Designing a nanobody against Gp206

The target is the protein Gp206, or possibly one domain of it, with this sequence: MNKVTVLLERSPYRYVSVGILDNGYPDYRIQKFDEWTKRYKDMYLCDNAMQIDTAMEDFEYTKWLDPDPEVGAYRKWN

The binder is a nanobody (VHH), which starts as: DVQLQASGGGSVQAGGSLRLSCVASQNAKNIFLMGWYRQVPGSQRERVALIDFVNTEYAGSVEGRFTISRDNAKNSIYLQMNNLKPEDSAVYYCRAYLGGAYWGQGTQVTVSS

Folding the sequences together gives this model.
């Protein structure tokens, strides 16, 4: 298991590589900070560098990938 | 903080070749994901090529003509540009992701018909 390499952080998201998968491809992930646990959790597993680069360049695309964009690191119940 | 220096731009006739280089500062080794982007004045920067430790990826408009490569010993990436076309004219920037997004200064590529 490889350590997490943070490519970019754009709250509540971070974009990471967790190394090389057993099949030889990079393991790129978009993670979202969870206010309940105070930890980043996997939100989306990217297929390749182009996909994660697109998400890093286009914050609206990142939010579109998020199943719960209104629930995040800095939002909670009133 | 990552510093990136791009070089190798110039003027060529259509059909010609150029090789761009980008050197990352020595305090930023083992950068997992790097790439080349280009920008024509008045337009957004567009992705040209990406490289990580395993793969390369290309924009459709340059695939088969451009090759991105990496020399980890020199902390550098390169862009070999063959069969250049006037529409390839742009300022080319290298980019790195290491806890943030970093850009190099641009290098101008001008392709004449």
């Amino acid at each position: 298991m490889n350590k997490v390499t943070v490519l970019l952080e754009r709250s509540p998201y971070r974009y990471v590589s967790v190394g090389i998968l057993d099949n030889g491809y990079p393991d790129y992930r978009i993670q979202k900070f969870d206010e309940w646990t105070k930890r980043y959790k996997d939100m989306y597993l990217c297929d390749n560098a182009m996909q994660i680069d697109t998400a890093m360049e286009d914050f609206e695309y990142t939010k579109w990938l998020d199943p719960d964009p209104e629930v995040g690191a800095y939002r909670k119940w009133n | 903080d990552v510093q990136l220096q791009a070089s190798g731009g110039g003027s060529v006739q259509a059909g010609g070749s150029l090789r761009l280089s980008c050197v990352a500062s020595q305090n930023a080794k083992n950068i997992f994901l790097m790439g080349w982007y280009r920008q024509v004045p008045g337009s957004q920067r567009e992705r040209v090529a990406l490289i990580d430790f395993v793969n390369t990826e290309y924009a459709g408009s340059v695939e088969g003509r451009f090759t991105i490569s990496r020399d980890n010993a020199k902390n550098s990436i390169y862009l070999q540009m063959n069969n250049l076309k006037p529409e390839d004219s742009a300022v080319y920037y290298c980019r790195a992701y290491l806890g943030g997004a970093y850009w190099g200064q641009g290098t101008q590529v001008t392709v004449s018909s």

The site has three parts. A target strand running from T5 to E9 offers backbone hydrogen bonds and the hydrophobic L7. Nearby, target S17, Y25, P26 and Y28 form a patch rich in rings. A target helix from A49 to E57 mixes the nonpolar A49, M50 and M56 with the acidic D53 and E57.

The starting binder lays its CDR3 loop along the strand and against the helix. CDR1 and CDR2 cover the patch, while CDR2 and the framework residues Y37 and R47 also meet the helix. Numbering is sequential along each chain, and both chains have an E57.

Every outcome is a prediction drawn from a modeled interface, with neither structures nor binding measured. Each step alters the best design so far, called the working design.

1. D52->W/Y58->L/Y97->F is expected to hurt badly, so the starting design stays. The variant has no reliable pose, leaving only the old contacts as a guide. Binder D52 hydrogen-bonds to target Y28, and binder Y97 to target D53 and E57. Removing the carboxylate and the hydroxyl plausibly weakens both attachments.

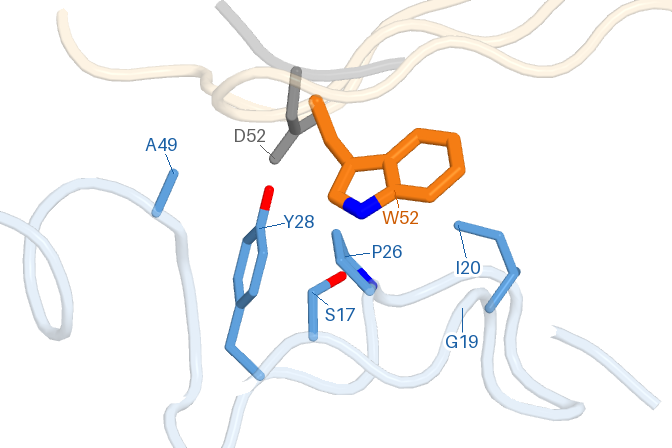
D52->W, with the old side chain in gray, the new one in orange, and target residues including S17, P26 and Y28 in blue. Only one of the repeated predictions is pictured each time, with dashes for its possible hydrogen bonds; some don't hold up in repeat predictions, and the text doesn't count them.

2. L50->V/L98->F/A101->L is expected to hurt and is dropped. Binder L50 rests against target A49, M50 and D53, which the shorter valine hardly reaches. Binder positions 98 and 101 only graze the strand before and after, so looser packing on the helix is the likeliest cause.

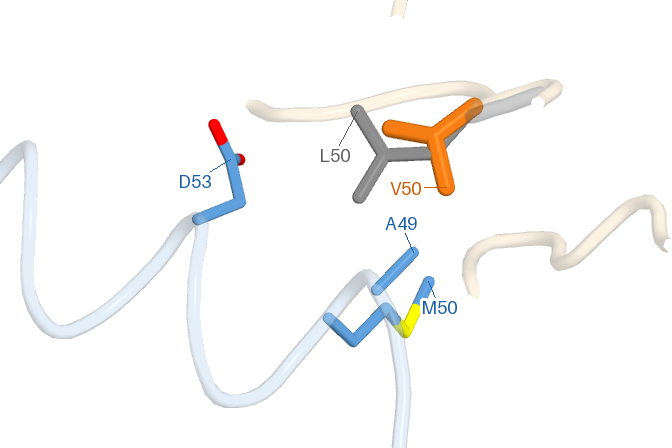
L50->V beside target A49, M50 and D53.

3. G99->R is expected to help and enters the working design. Arginine keeps glycine's backbone hydrogen bonds to target V6 and L7, while its side chain lies against V6 and forms a salt bridge with target E9. This lone substitution earns the credit, probably because it adds packing and charge pairing without disturbing the backbone.

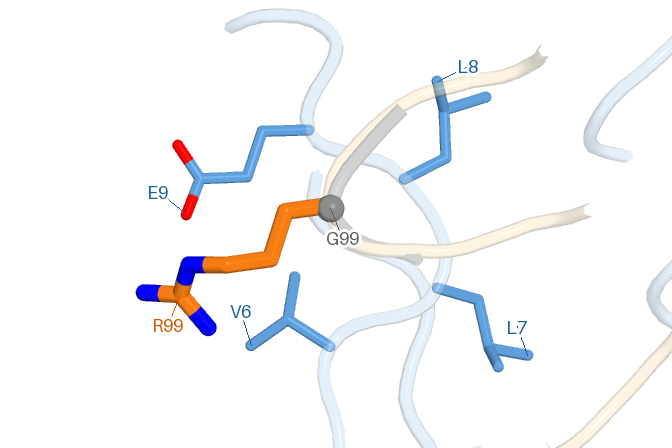
G99->R along target V6, L7, L8 and E9.

4. D52->Y/N55->S/L98->D is expected to hurt greatly and is set aside. Binder Y52 hydrogen-bonds to target S17 instead of Y28, and binder F32 loses target S17, I20 and P26, which suggests crowding by the new ring. Binder S55 shifts to target P26. A new backbone bond from binder D98 to target L7 does not compensate.

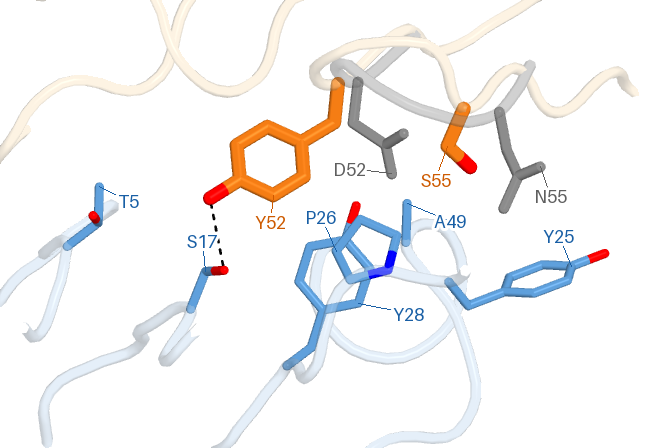
D52->Y/N55->S near target S17, Y25, P26 and Y28.

5. F32->W/D52->A/N55->L is expected to hurt severely and is not kept. No dependable pose emerges. All three original residues meet the target's patch, so enlarging binder F32 while removing the hydrogen bond to target Y28 and changing the neighbor of target Y25 may spoil the fit there.

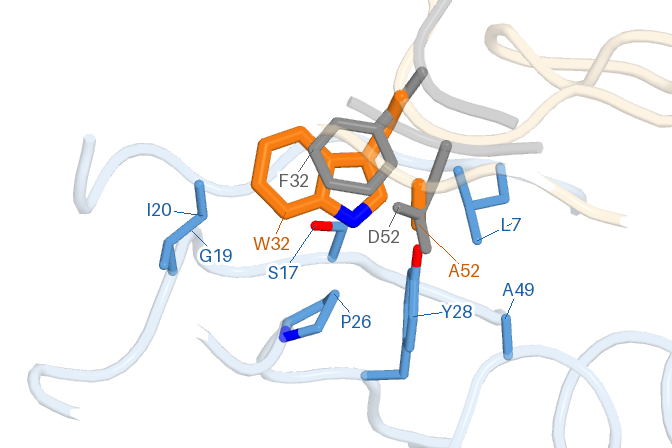
F32->W/D52->A with target S17, I20, P26 and Y28.

6. F32->S/L50->M/L98->F is expected to hurt, and the working design stands. The small, polar serine gives up phenylalanine's packing against target S17, I20, P26 and Y28. Methionine keeps target D53 but loses A49, and binder position 98 stays peripheral. Reduced nonpolar contact is a reasonable explanation.

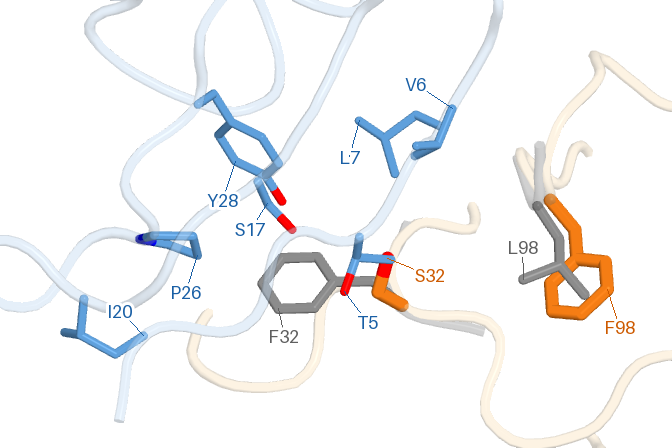
F32->S/L98->F with target T5, V6, L7, P26 and Y28.

7. N55->L/Y97->V/G100->S is expected to hurt a great deal and is discarded. The variant cannot be placed with confidence. Binder Y97 normally spans target L7 and M56 while hydrogen-bonding to the helix's acids. Valine lacks both the reach and the hydroxyl, though the other substitutions may contribute.

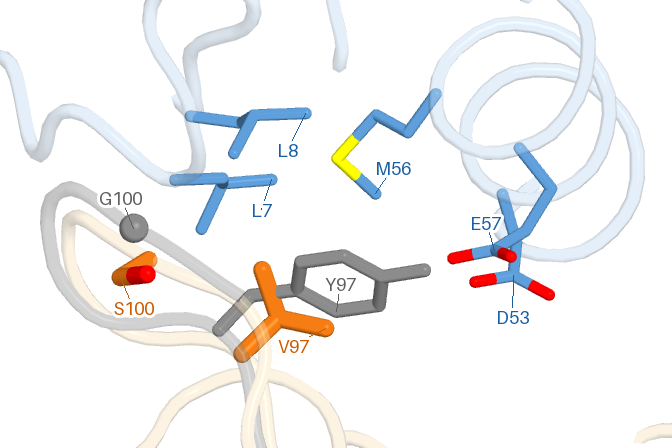
Y97->V/G100->S near target L7, D53, M56 and E57.

8. Y58->M/Y97->I/G100->F is also expected to hurt badly and is dropped, again without a trustworthy pose. Isoleucine is hydrophobic but cannot supply tyrosine's flat ring or hydrogen bonds. A bulky phenylalanine might also disturb the backbone bond from binder position 100 to target L7.

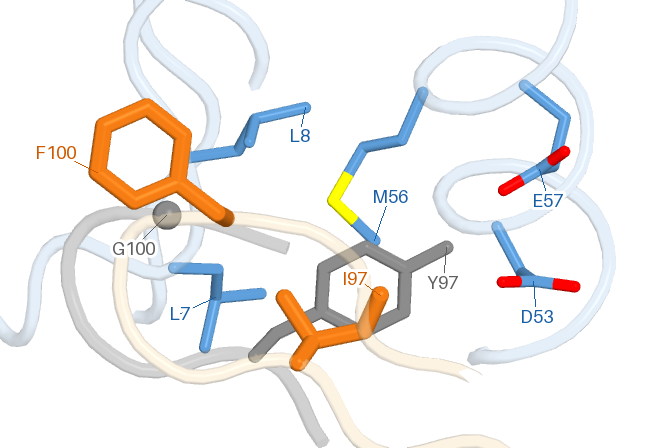
Y97->I/G100->F near target L7, L8, D53 and M56.

9. D52->L/L98->F/R99->S is expected to hurt sharply and goes no further. The new contacts are uncertain because the pose is unreliable. Still, leucine cannot reproduce aspartate's hydrogen bond to target Y28, and serine cannot form a salt bridge with target E9, so two polar links are presumably lost.

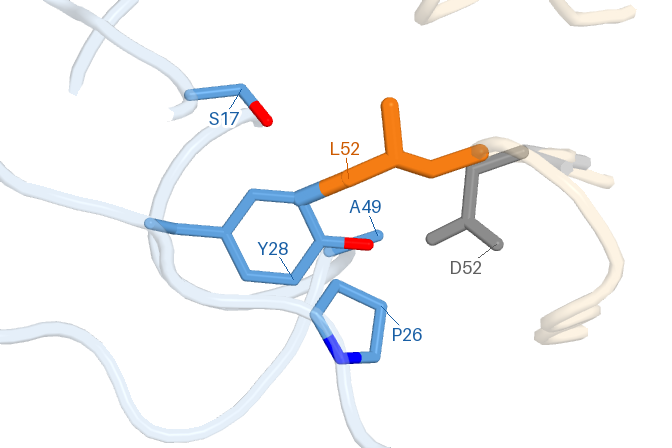
D52->L beside target S17, P26, Y28 and A49.

10. D52->E/R95->S/Y97->T is expected to hurt heavily, leaving the working design unchanged. There is no convincing pose. Serine removes the charge that pairs with target E57, and threonine removes the ring lying on target L7 and M56. Glutamate keeps its charge but may be too long for the bond to target Y28.

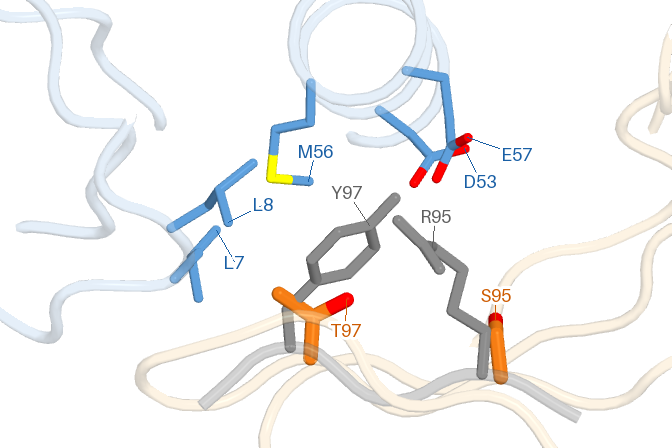
R95->S/Y97->T with target L7, D53, M56 and E57.

11. N30->D/N55->S/R95->K is expected to help, and all three carry forward. Lysine forms salt bridges with both target D53 and E57, where arginine reaches only E57. Binder S55 stays against target Y25, and binder position 30 has no lasting contact in either form. Better charge pairing may explain the gain, although this step does not isolate it.

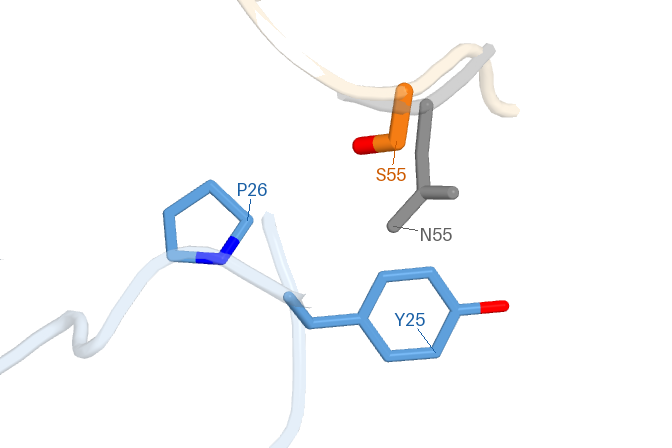
N55->S beside target Y25 and P26.

12. D52->Y alone is expected to hurt, so aspartate stays. Tyrosine lies against target S17, P26 and Y28 but loses the hydrogen bond to Y28, and binder F32 loses those same residues. As in step 4, the larger ring appears to displace a neighbor from surface the binder already covers.

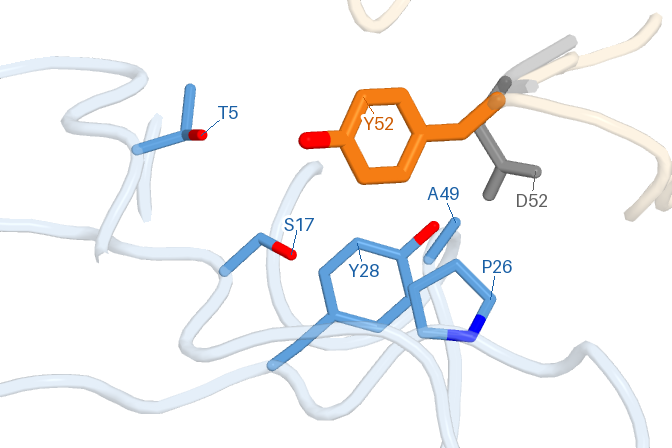
D52->Y among target T5, S17, P26 and Y28.

13. F32->V/Y97->F/R99->G is expected to hurt strongly and is rejected. Valine still touches the patch and also reaches target T5 and L7. The likelier costs lie elsewhere: phenylalanine loses the hydrogen bond to target D53, and glycine undoes step 3, giving up target V6 packing and the E9 salt bridge. Binder L33 also leaves target L7.

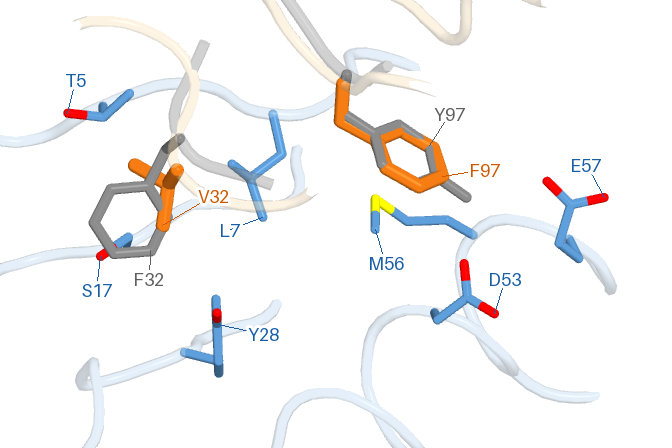
F32->V/Y97->F with target T5, L7, Y28, D53 and M56.

14. F32->A/E57->Y/Y97->F is expected to hurt greatly and is not adopted. Alanine loses the patch and only brushes target T5 and L7. Binder F97 keeps its packing but lacks the bond to target D53. Binder Y57 adds contact with target A49, apparently too little to offset these losses.

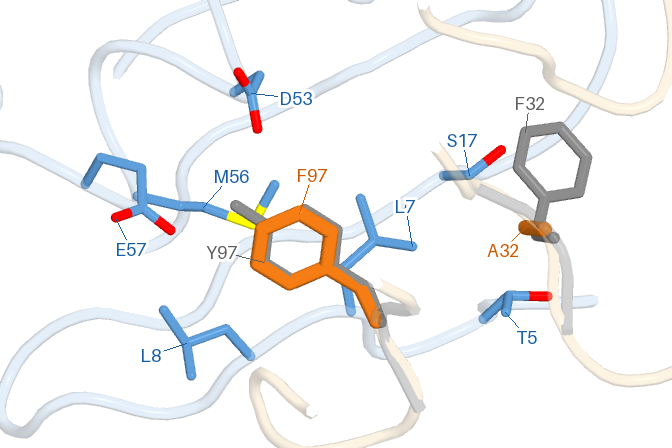
F32->A/Y97->F with target T5, L7, S17, D53 and M56.

15. L50->N/E57->I/R99->V is expected to hurt severely, and the working design holds. The polar asparagine loses target A49 and M50, although binder I57 still meets M50. Valine preserves the backbone bonds and target V6 packing, but not the salt bridge to target E9. This suggests that arginine's charge matters as well as its bulk.

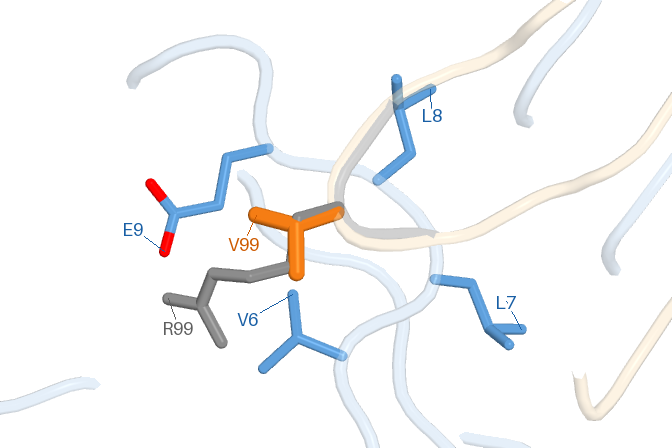
R99->V along target V6, L7, L8 and E9.

16. F32->V/K95->R/Y97->F is expected to hurt and is left behind. Valine trades target P26 for T5. Arginine pairs only with target E57, and phenylalanine has no hydroxyl, so target D53 loses both a salt bridge and a hydrogen bond. That probably accounts for much of the decline.

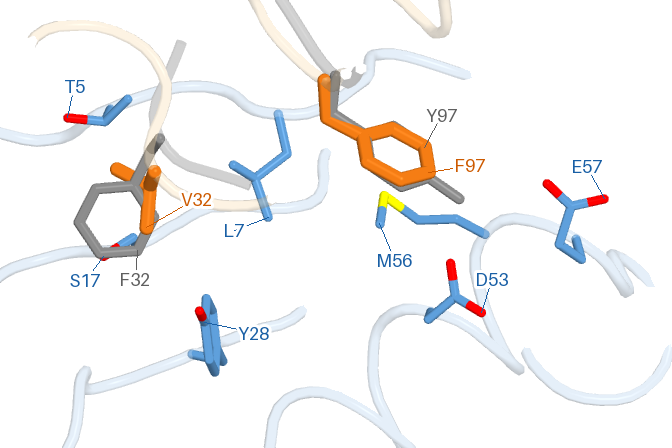
F32->V/Y97->F near target T5, S17, Y28, D53 and E57.

17. L33->I/S55->H/Y58->F is expected to hurt badly and is dropped. Binder position 33 moves from target L7 to Y28. Histidine keeps target Y25 and adds a hydrogen bond to the backbone of target G24, while binder position 58 remains marginal. Losing L7 may matter, but the contacts do not explain so large an effect.

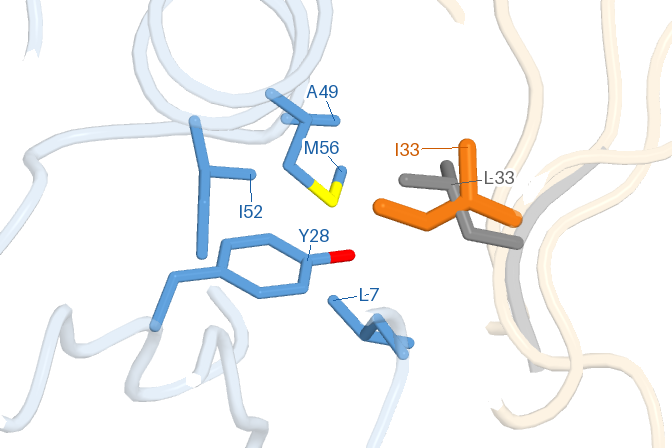
L33->I among target L7, Y28, A49, I52 and M56.

18. F32->L/L98->D/G100->D is expected to help and becomes the working design. Leucine keeps target Y28 and exchanges S17 and P26 for T5 and L7. Binder D98 only skims the strand, D100 retains the backbone bond to target L7, and binder R99 gains one to target E9. Closer engagement of the strand may be the benefit, but no single substitution can be credited.

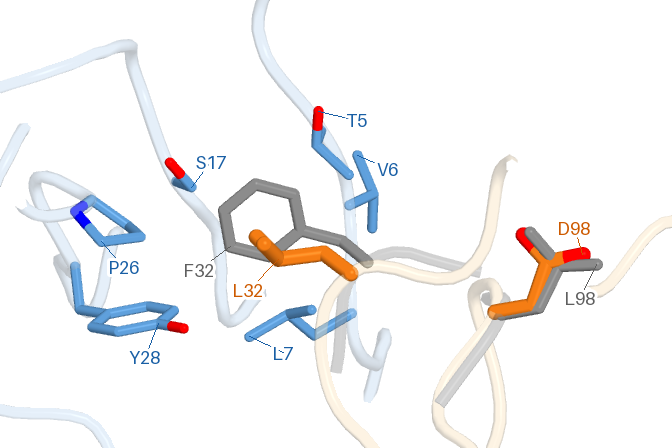
F32->L/L98->D with target T5, V6, L7 and Y28.

19. L33->Y/D52->S/E57->P is expected to hurt heavily and is not kept. Without a reliable pose, the reasons are tentative. Tyrosine may be too large for the space beside target L7, and serine too short to reach target Y28. Proline could distort the binder's backbone near target M50.

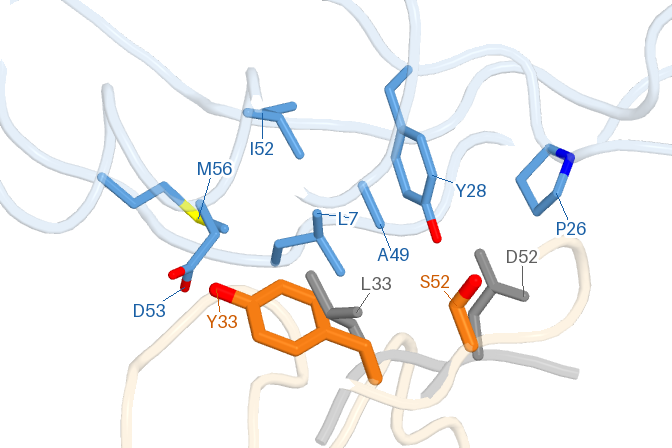
L33->Y/D52->S laid onto the earlier design's pose, with target L7, P26, Y28 and D53.

The best design overall comes from step 18 and is predicted to bind far better than the start. It carries N30->D/F32->L/N55->S/R95->K/L98->D/G99->R/G100->D, and its interface is modeled with confidence.

Its sequence is: DVQLQASGGGSVQAGGSLRLSCVASQNAKDILLMGWYRQVPGSQRERVALIDFVSTEYAGSVEGRFTISRDNAKNSIYLQMNNLKPEDSAVYYCKAYDRDAYWGQGTQVTVSS

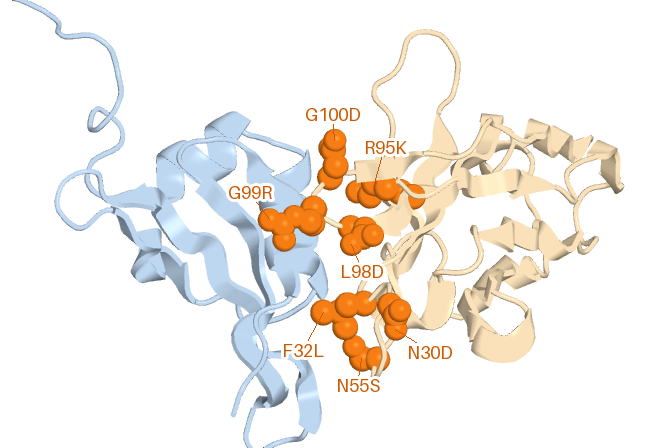
The final complex, with the target in pale blue, the binder in pale orange, and side chains that differ from the start as orange spheres.

Along the target strand, the predictions favor backbone pairing through binder positions 99 and 100, with a long, positive arginine at 99 reaching target E9. Leucines at binder positions 32 and 33 cover target L7.

On the helix, they favor polar partners for target D53 and E57: lysine at binder position 95 and tyrosine at 97, whose ring also links target L7 and M56. Binder Y37 and R47, never varied, add bonds to target D53, while binder L50 supplies hydrophobic contact with target A49 and M50. At the patch, they favor a compact aspartate at binder position 52 to hydrogen-bond with target Y28, with binder V54 and S55 against target Y25.

The predictions argue against a bulky ring at binder position 52, very small residues at 32, shorter or polar residues at 50, and loss of the charge at 99. Every variant that replaces binder Y97 also fares worse, even with phenylalanine. Only positions 52 and 99 are tested alone, so the other preferences are inferences from combined substitutions.